# Side-chain replacements in a minibinder against a spider methyltransferase

The site on this methylated-DNA--protein-cysteine methyltransferase from Araneoidea mixes exposed aliphatic and aromatic side chains with charged ones, spread over helices and loops. A binder must cover the nonpolar surface without stranding the polar groups beside it. All structures and binding outcomes here were computed, and none was measured.

Target sequence: MTRFSSDQVLTQCVQWLKLYFDSEFEAVKKSLPPICPTIFASKGKFTACVWKTLASKVPPGETVSYGALAALCGNEGAGRAVGTAMATNPIPLVVPCHRVIRSDGTLGQYSGGKGNHTKVWLLGHEGAIHS

Starting binder, 69 residues: SSEKFAIQILYYLGKNSDDKENAKKLLEELIEVLERKRKRYEKLKDKKGSEFIAKLIERVEFFKKELKQ

This is the structural model for those sequences.
């Protein structure tokens, strides 16, 4: 097993981001930057499950509901806790919180209507929605 | 906003880099990709897309500047 230096992680993160913004989603799906697993252990087990499941199972172009993600992590009905996990996401894009949407397919409302612009753009970039 | 968080990890990794010149070069490469995307959105008259990318470029430029210290 190979340990990654900070320089190696930086290199792979930059390469991954270049692929993501260049719309090379097949390459993006094949790899994740080698982010230290301890970042996912910074909160409780449910939250860590939410972040890990989202990063590994919801690729660009796909979405998942708050409730479905909660159920995948063994806590059906914990949709609000998933929302909290999204707010405390330690590494957006790699952990794709923007891909979590309401079960009716809407992005939901947030305070002032301002944050959805970023979410809409990211989802549109990935082909998950048509804008 | 969430685009700030998306690139914050680059700041931490760059600050801990043993090779600041390579870290700066990597950030410059990312900026080049983002500039291409921004220009494409400008051609398409997509102001939301070009503004989003412009903000990302500003953040990466800031991180690159901070690596001189």

Each step was compared with the parent, the best design up to that point, and replacements were carried forward only where stated. Residues belong to the binder unless labelled as the target's.

## 1. E29→F + F52→W

E29→F + F52→W was predicted to be strongly deleterious. In the parent, E29 on helix 2 formed a salt bridge with target K18, and F52 on helix 3 lay against target F21, T118, W121 and L122. The variant could not be placed reliably. Lost charge pairing or an oversized indole might have been responsible.

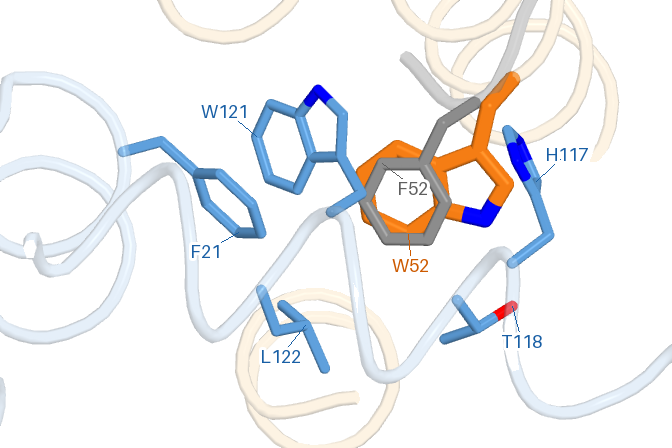
F52→W overlaid on the parent's pose near target F21 and W121, with the old side chain gray, the new one orange and target residues blue. The close-ups each come from a single predicted structure, whose polar contacts are dashed; a bond that most other predictions lack is treated as absent in the text.

## 2. S1→T + L13→I

With S1→T + L13→I, the design was predicted to bind worse. Position 1 made no lasting contact either way. L13 on helix 1 had packed against target V9, L10 and C13 and made a backbone hydrogen bond to target S6, whereas isoleucine kept only target L10. Its β-branched shape may have fitted this patch less well.

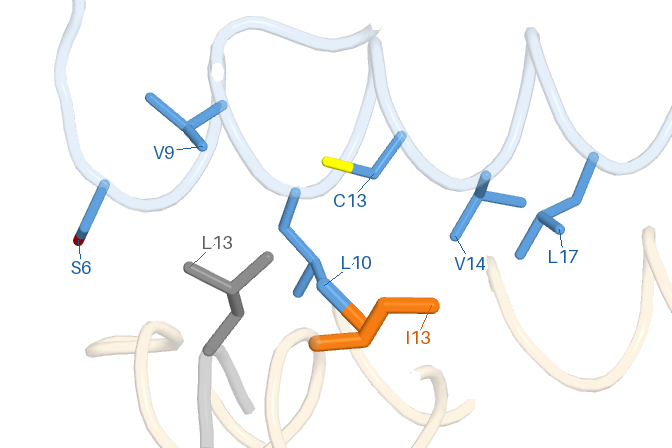
L13→I beside target S6, V9, L10 and C13.

## 3. D19→M

D19→M was predicted to be highly deleterious, and no dependable pose emerged. This loop aspartate had only grazed target D7, so its contacts did not explain the result. It may have helped shape the loop.

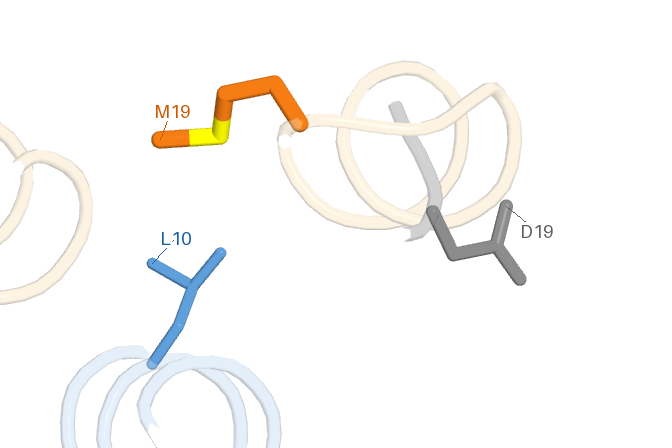
D19→M near target L10, overlaid on the parent's pose.

## 4. L30→Y + G49→A

The L30→Y + G49→A variant was predicted to bind much worse. L30 on helix 2 had rested on target L17 and K18, while G49 on helix 3 brushed target W121. Both replacements added bulk, and either could have caused the crowding that an uncertain pose suggested.

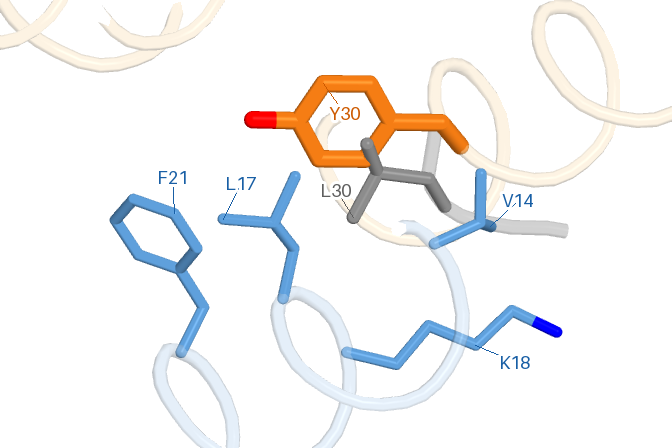
L30→Y with target V14, L17, K18 and F21.

## 5. I9→L + L30→Y

Much weaker binding was predicted for I9→L + L30→Y. I9 on helix 1 had packed against target I91, but the variant had no trustworthy pose to compare. The repeat cast suspicion on a large polar ring at position 30, although tyrosine was never tried alone.

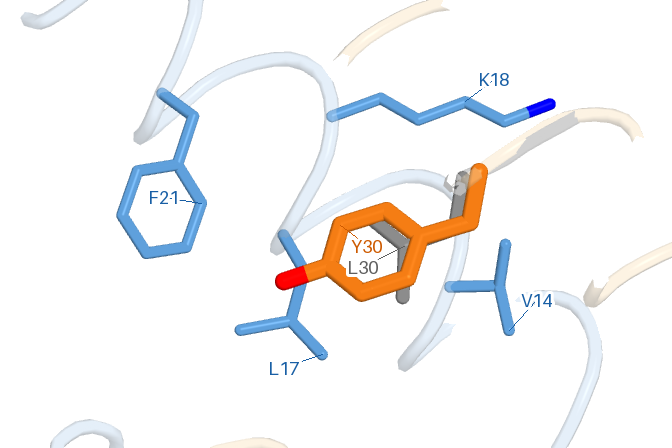
L30→Y amid target V14, L17, K18 and F21.

## 6. S17→A + K37→H

S17→A + K37→H was predicted to be beneficial and became the parent. K37 on helix 2 had only skimmed the target. Histidine packed against target F21 and hydrogen-bonded to its backbone and to target D22, as suits a compact ring that is both flat and polar. In the loop, A17 gave up serine's hydrogen bond to target D7, while D19 gained a backbone hydrogen bond to that residue. Either replacement could have contributed.

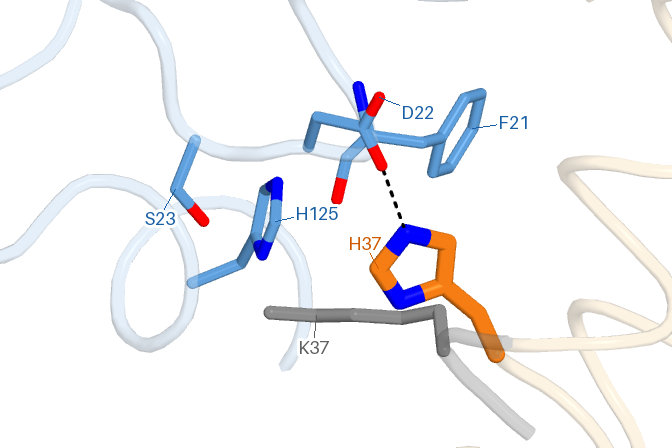
K37→H beside target F21, D22, S23 and H125.

## 7. A6→Y + E29→M

The prediction for A6→Y + E29→M was strongly deleterious, with no reliable placement. A6 on helix 1 had sat against target L93, where tyrosine may have lacked room. Methionine also removed the charge that paired with target K18, so the causes could not be separated.

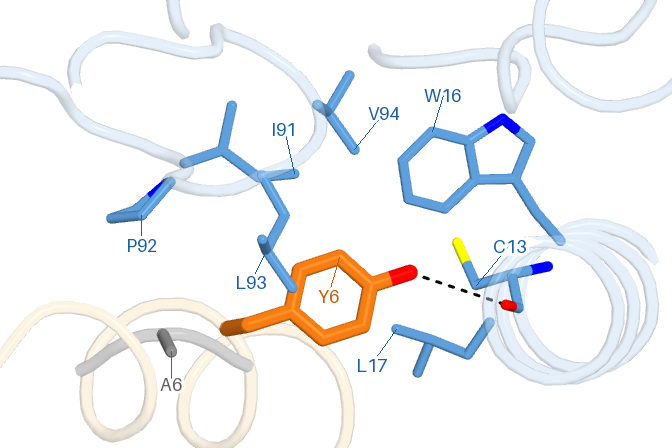
A6→Y near target W16, L17, I91 and L93.

## 8. F5→K + I53→F

F5→K + I53→F was predicted to be neutral. Position 5, in the opening loop, only grazed target P92 with either side chain. On helix 3, F53 kept isoleucine's contact with target F21 and added target W121, but F52 lost target T118. The extra ring may simply have redistributed the packing.

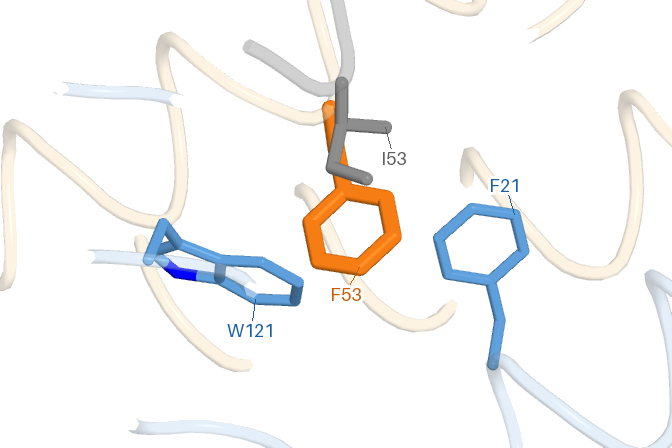
I53→F against target F21 and W121.

## 9. A6→L + H37→Q

A6→L + H37→Q was predicted to bind about as well as the parent. L6 reached target L17 in place of target L93. Q37 retained the packing and backbone hydrogen bond with target F21 but lost the bond to target D22. An amide apparently could do part of histidine's job, though L6 may have offset a cost.

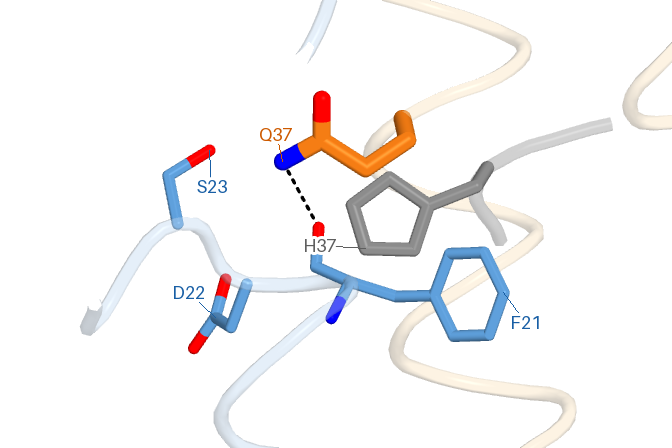
H37→Q beside target F21, D22 and S23.

## 10. L27→V + F52→L

L27→V + F52→L was predicted to be severely deleterious. L52 still met target T118 and W121 but no longer reached target F21 or L122. On helix 2, V27 lost leucine's slight touch on target L10 and V14, and both L10 and L26 of the binder came away from target L10. Thinner packing in both regions was a plausible cause.

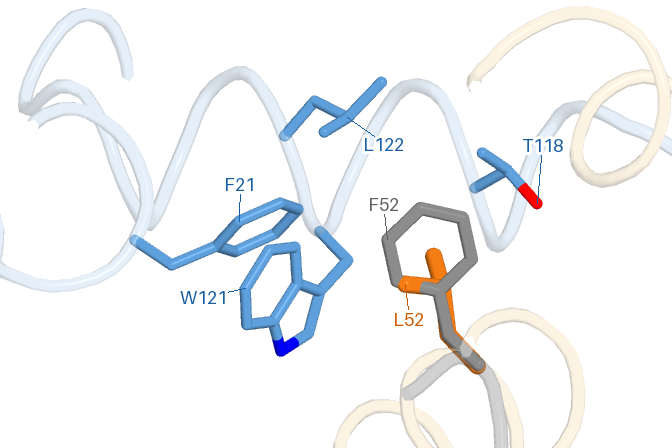
F52→L among target F21, T118, W121 and L122.

## 11. A23→I

A23→I alone was predicted to bind far worse. Isoleucine on helix 2 packed against target L10, which alanine had hardly reached, and L30 gained contacts too. However, L26 lost target L10, L13 lost packing on target S6, and F52 lost target F21. The larger side chain probably disturbed how its neighbours were seated.

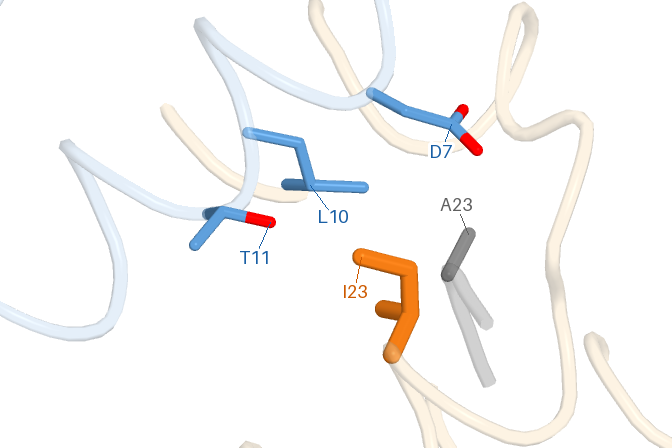
A23→I near target D7, L10 and T11.

## 12. E29→K

For E29→K, the predicted effect was strongly deleterious, and the pose became uncertain. The replacement put a positive charge where glutamate had paired with target K18. Since both earlier variants with an uncharged residue here also fared badly, the lost salt bridge was a likely common cause, with repulsion possibly adding to it.

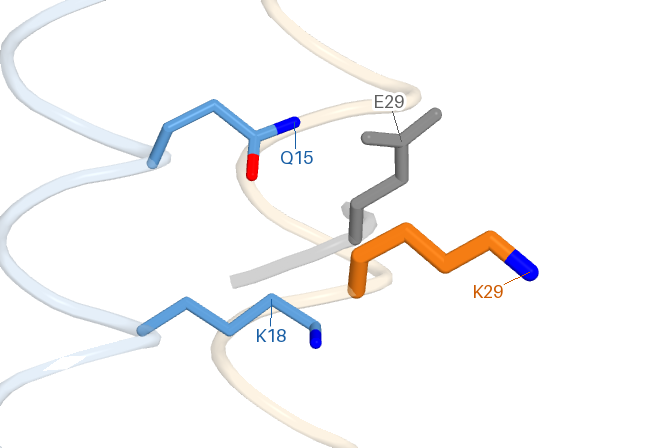
E29→K facing target Q15 and K18.

## 13. K48→F

K48→F was predicted to bind better and was carried forward. Lysine on helix 3 had packed only against target H117, while phenylalanine also covered target T118 and W121. A rigid nonpolar ring presumably buried this aromatic surface more effectively than a flexible charged chain.

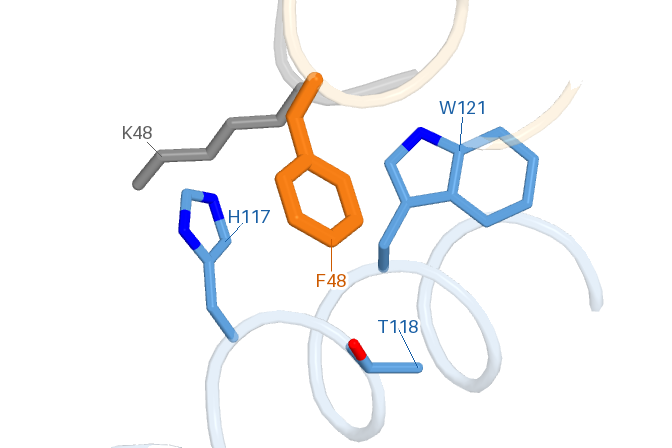
K48→F against target H117, T118 and W121.

## 14. F52→S

F52→S was predicted to be very deleterious. Serine kept target W121 but lost target F21, T118 and L122. Hydrogen bonds from Y41 to target H125 and from D46 to target W121 also disappeared. A small polar side chain probably left this nonpolar space underfilled.

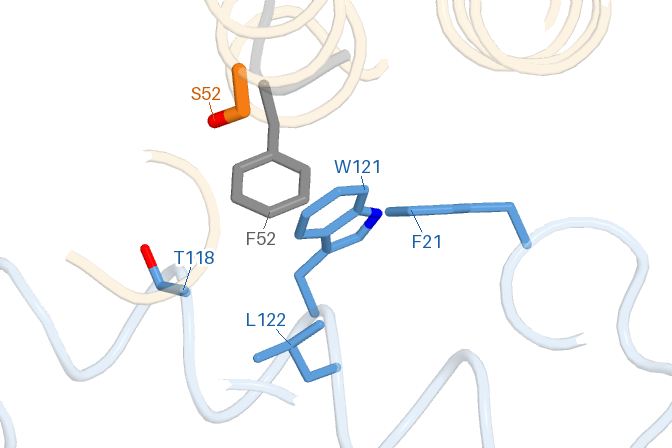
F52→S among target F21, T118, W121 and L122.

## 15. D18→K + F52→M

The predicted effect of D18→K + F52→M was neutral. In the loop, lysine kept the backbone hydrogen bond to target D7 and removed the like-charge pairing with it. M52 packed only against target W121, just as serine had, so those contacts did not explain the different outcome. Methionine's flexible nonpolar bulk may have sufficed, or the charge change may have compensated.

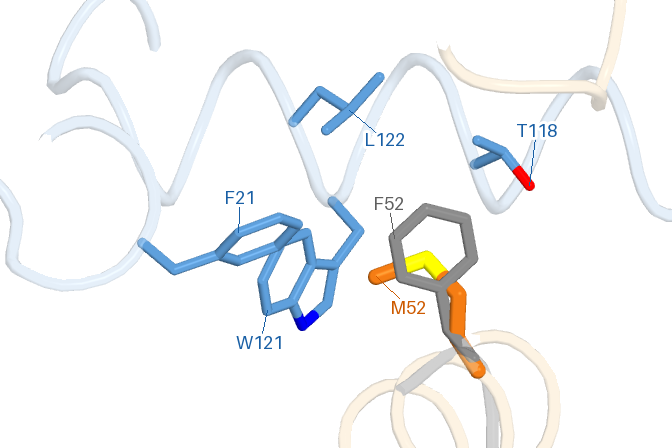
F52→M among target F21, T118, W121 and L122.

## 16. I9→Y + G49→S

I9→Y + G49→S was predicted to be beneficial, and both were kept. I9 had touched only target I91. Tyrosine added packing against target V9, P34, C36 and I39 and hydrogen-bonded to the backbone of target P34 and C36, a good match for a hydroxyl-tipped ring. Nearby, Y12 gained packing on target C36 and a hydrogen bond to target T38.

S49 packed against and hydrogen-bonded to target W121, which glycine had barely reached, although the Y41 and D46 hydrogen bonds were lost. Neither replacement was tried alone, so the credit could not be divided.

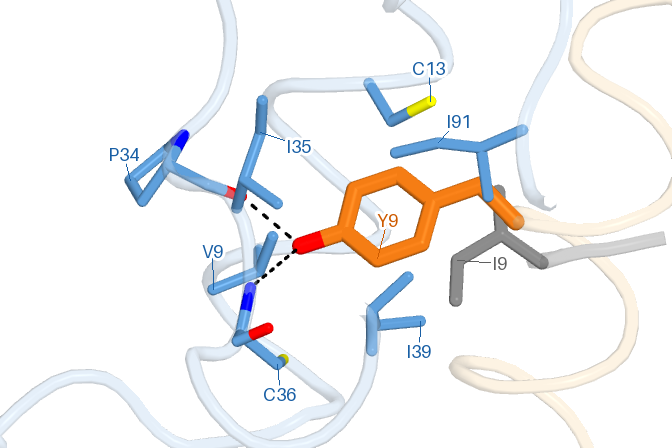
I9→Y among target V9, P34, C36, I39 and I91.

## 17. A17→Q + I53→G

Far poorer binding was predicted for A17→Q + I53→G, which had no dependable pose. A17 had lightly touched target S6 and D7, and I53 had packed against target F21 and W121. Glycine removed that side chain and may have loosened helix 3, though glutamine might also have crowded the loop.

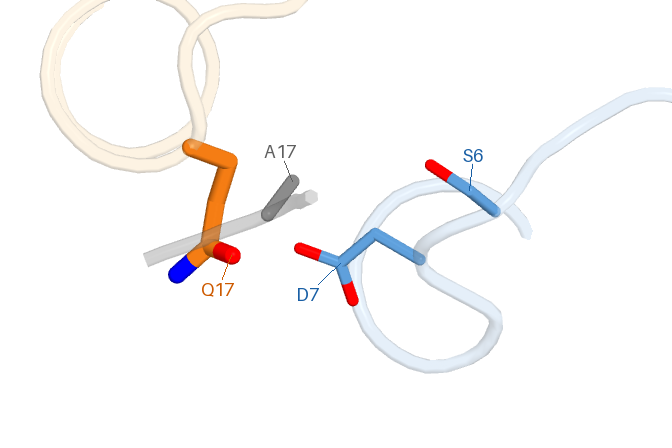
A17→Q near target S6 and D7.

## 18. L27→F + L30→K

L27→F + L30→K was predicted to be strongly deleterious, and its placement was unreliable. L27 had brushed target V14, and L30 had rested on target L17. Lysine brought charge to a nonpolar patch next to target K18, while phenylalanine may have been too bulky.

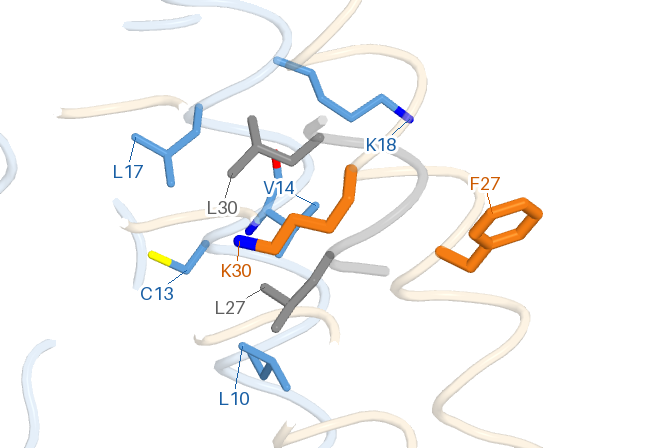
L30→K and L27→F overlaid on the parent's pose near target V14, L17 and K18.

## 19. L26→Y + L56→K

The L26→Y + L56→K design was predicted to bind much worse. On helix 2, Y26 kept leucine's contacts with target L10, T11 and V14, but on helix 3, K56 lost target F21. The pose shifted, taking F5 off target T118 and both Y9 and Y12 off target C36. Added bulk at 26 or lost nonpolar packing at 56 could have driven the move.

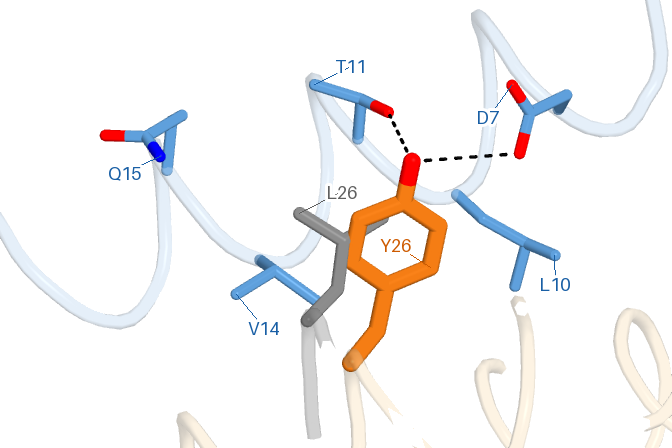
L26→Y beside target L10, T11 and V14.

## The final design

The best design came from step 16 and carried I9→Y + S17→A + K37→H + K48→F + G49→S. It was predicted to bind far better than the start, with a confidently modelled interface.

Final sequence: SSEKFAIQYLYYLGKNADDKENAKKLLEELIEVLERHRKRYEKLKDKFSSEFIAKLIERVEFFKKELKQ

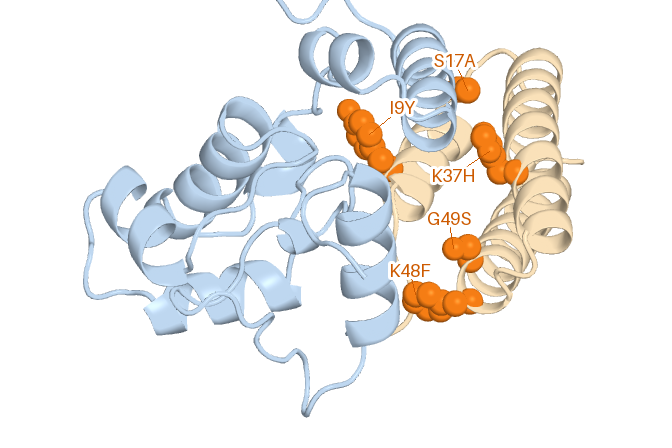
The final complex, with the target pale blue, the binder pale orange and side chains that differ from the start as orange spheres.

## What the predictions favored

Around target F21 and W121, the predictions favored broad nonpolar cover from F48, F52, I53 and L56. Along the target helix spanning S6 to K18, they favored keeping leucines at 13, 26 and 30, and an acidic residue at 29 opposite target K18. Side chains that could both pack and hydrogen-bond featured in the paired gains: Y9 at the target's P34–C36 loop, H37 at target F21 and D22, and S49 at target W121.

The clearest things to avoid were lysine at 29, serine at 52, isoleucine at 23 and methionine in place of D19. Evidence from paired replacements also argued, less firmly, against tyrosine or lysine at 30, glycine at 53 and lysine at 56.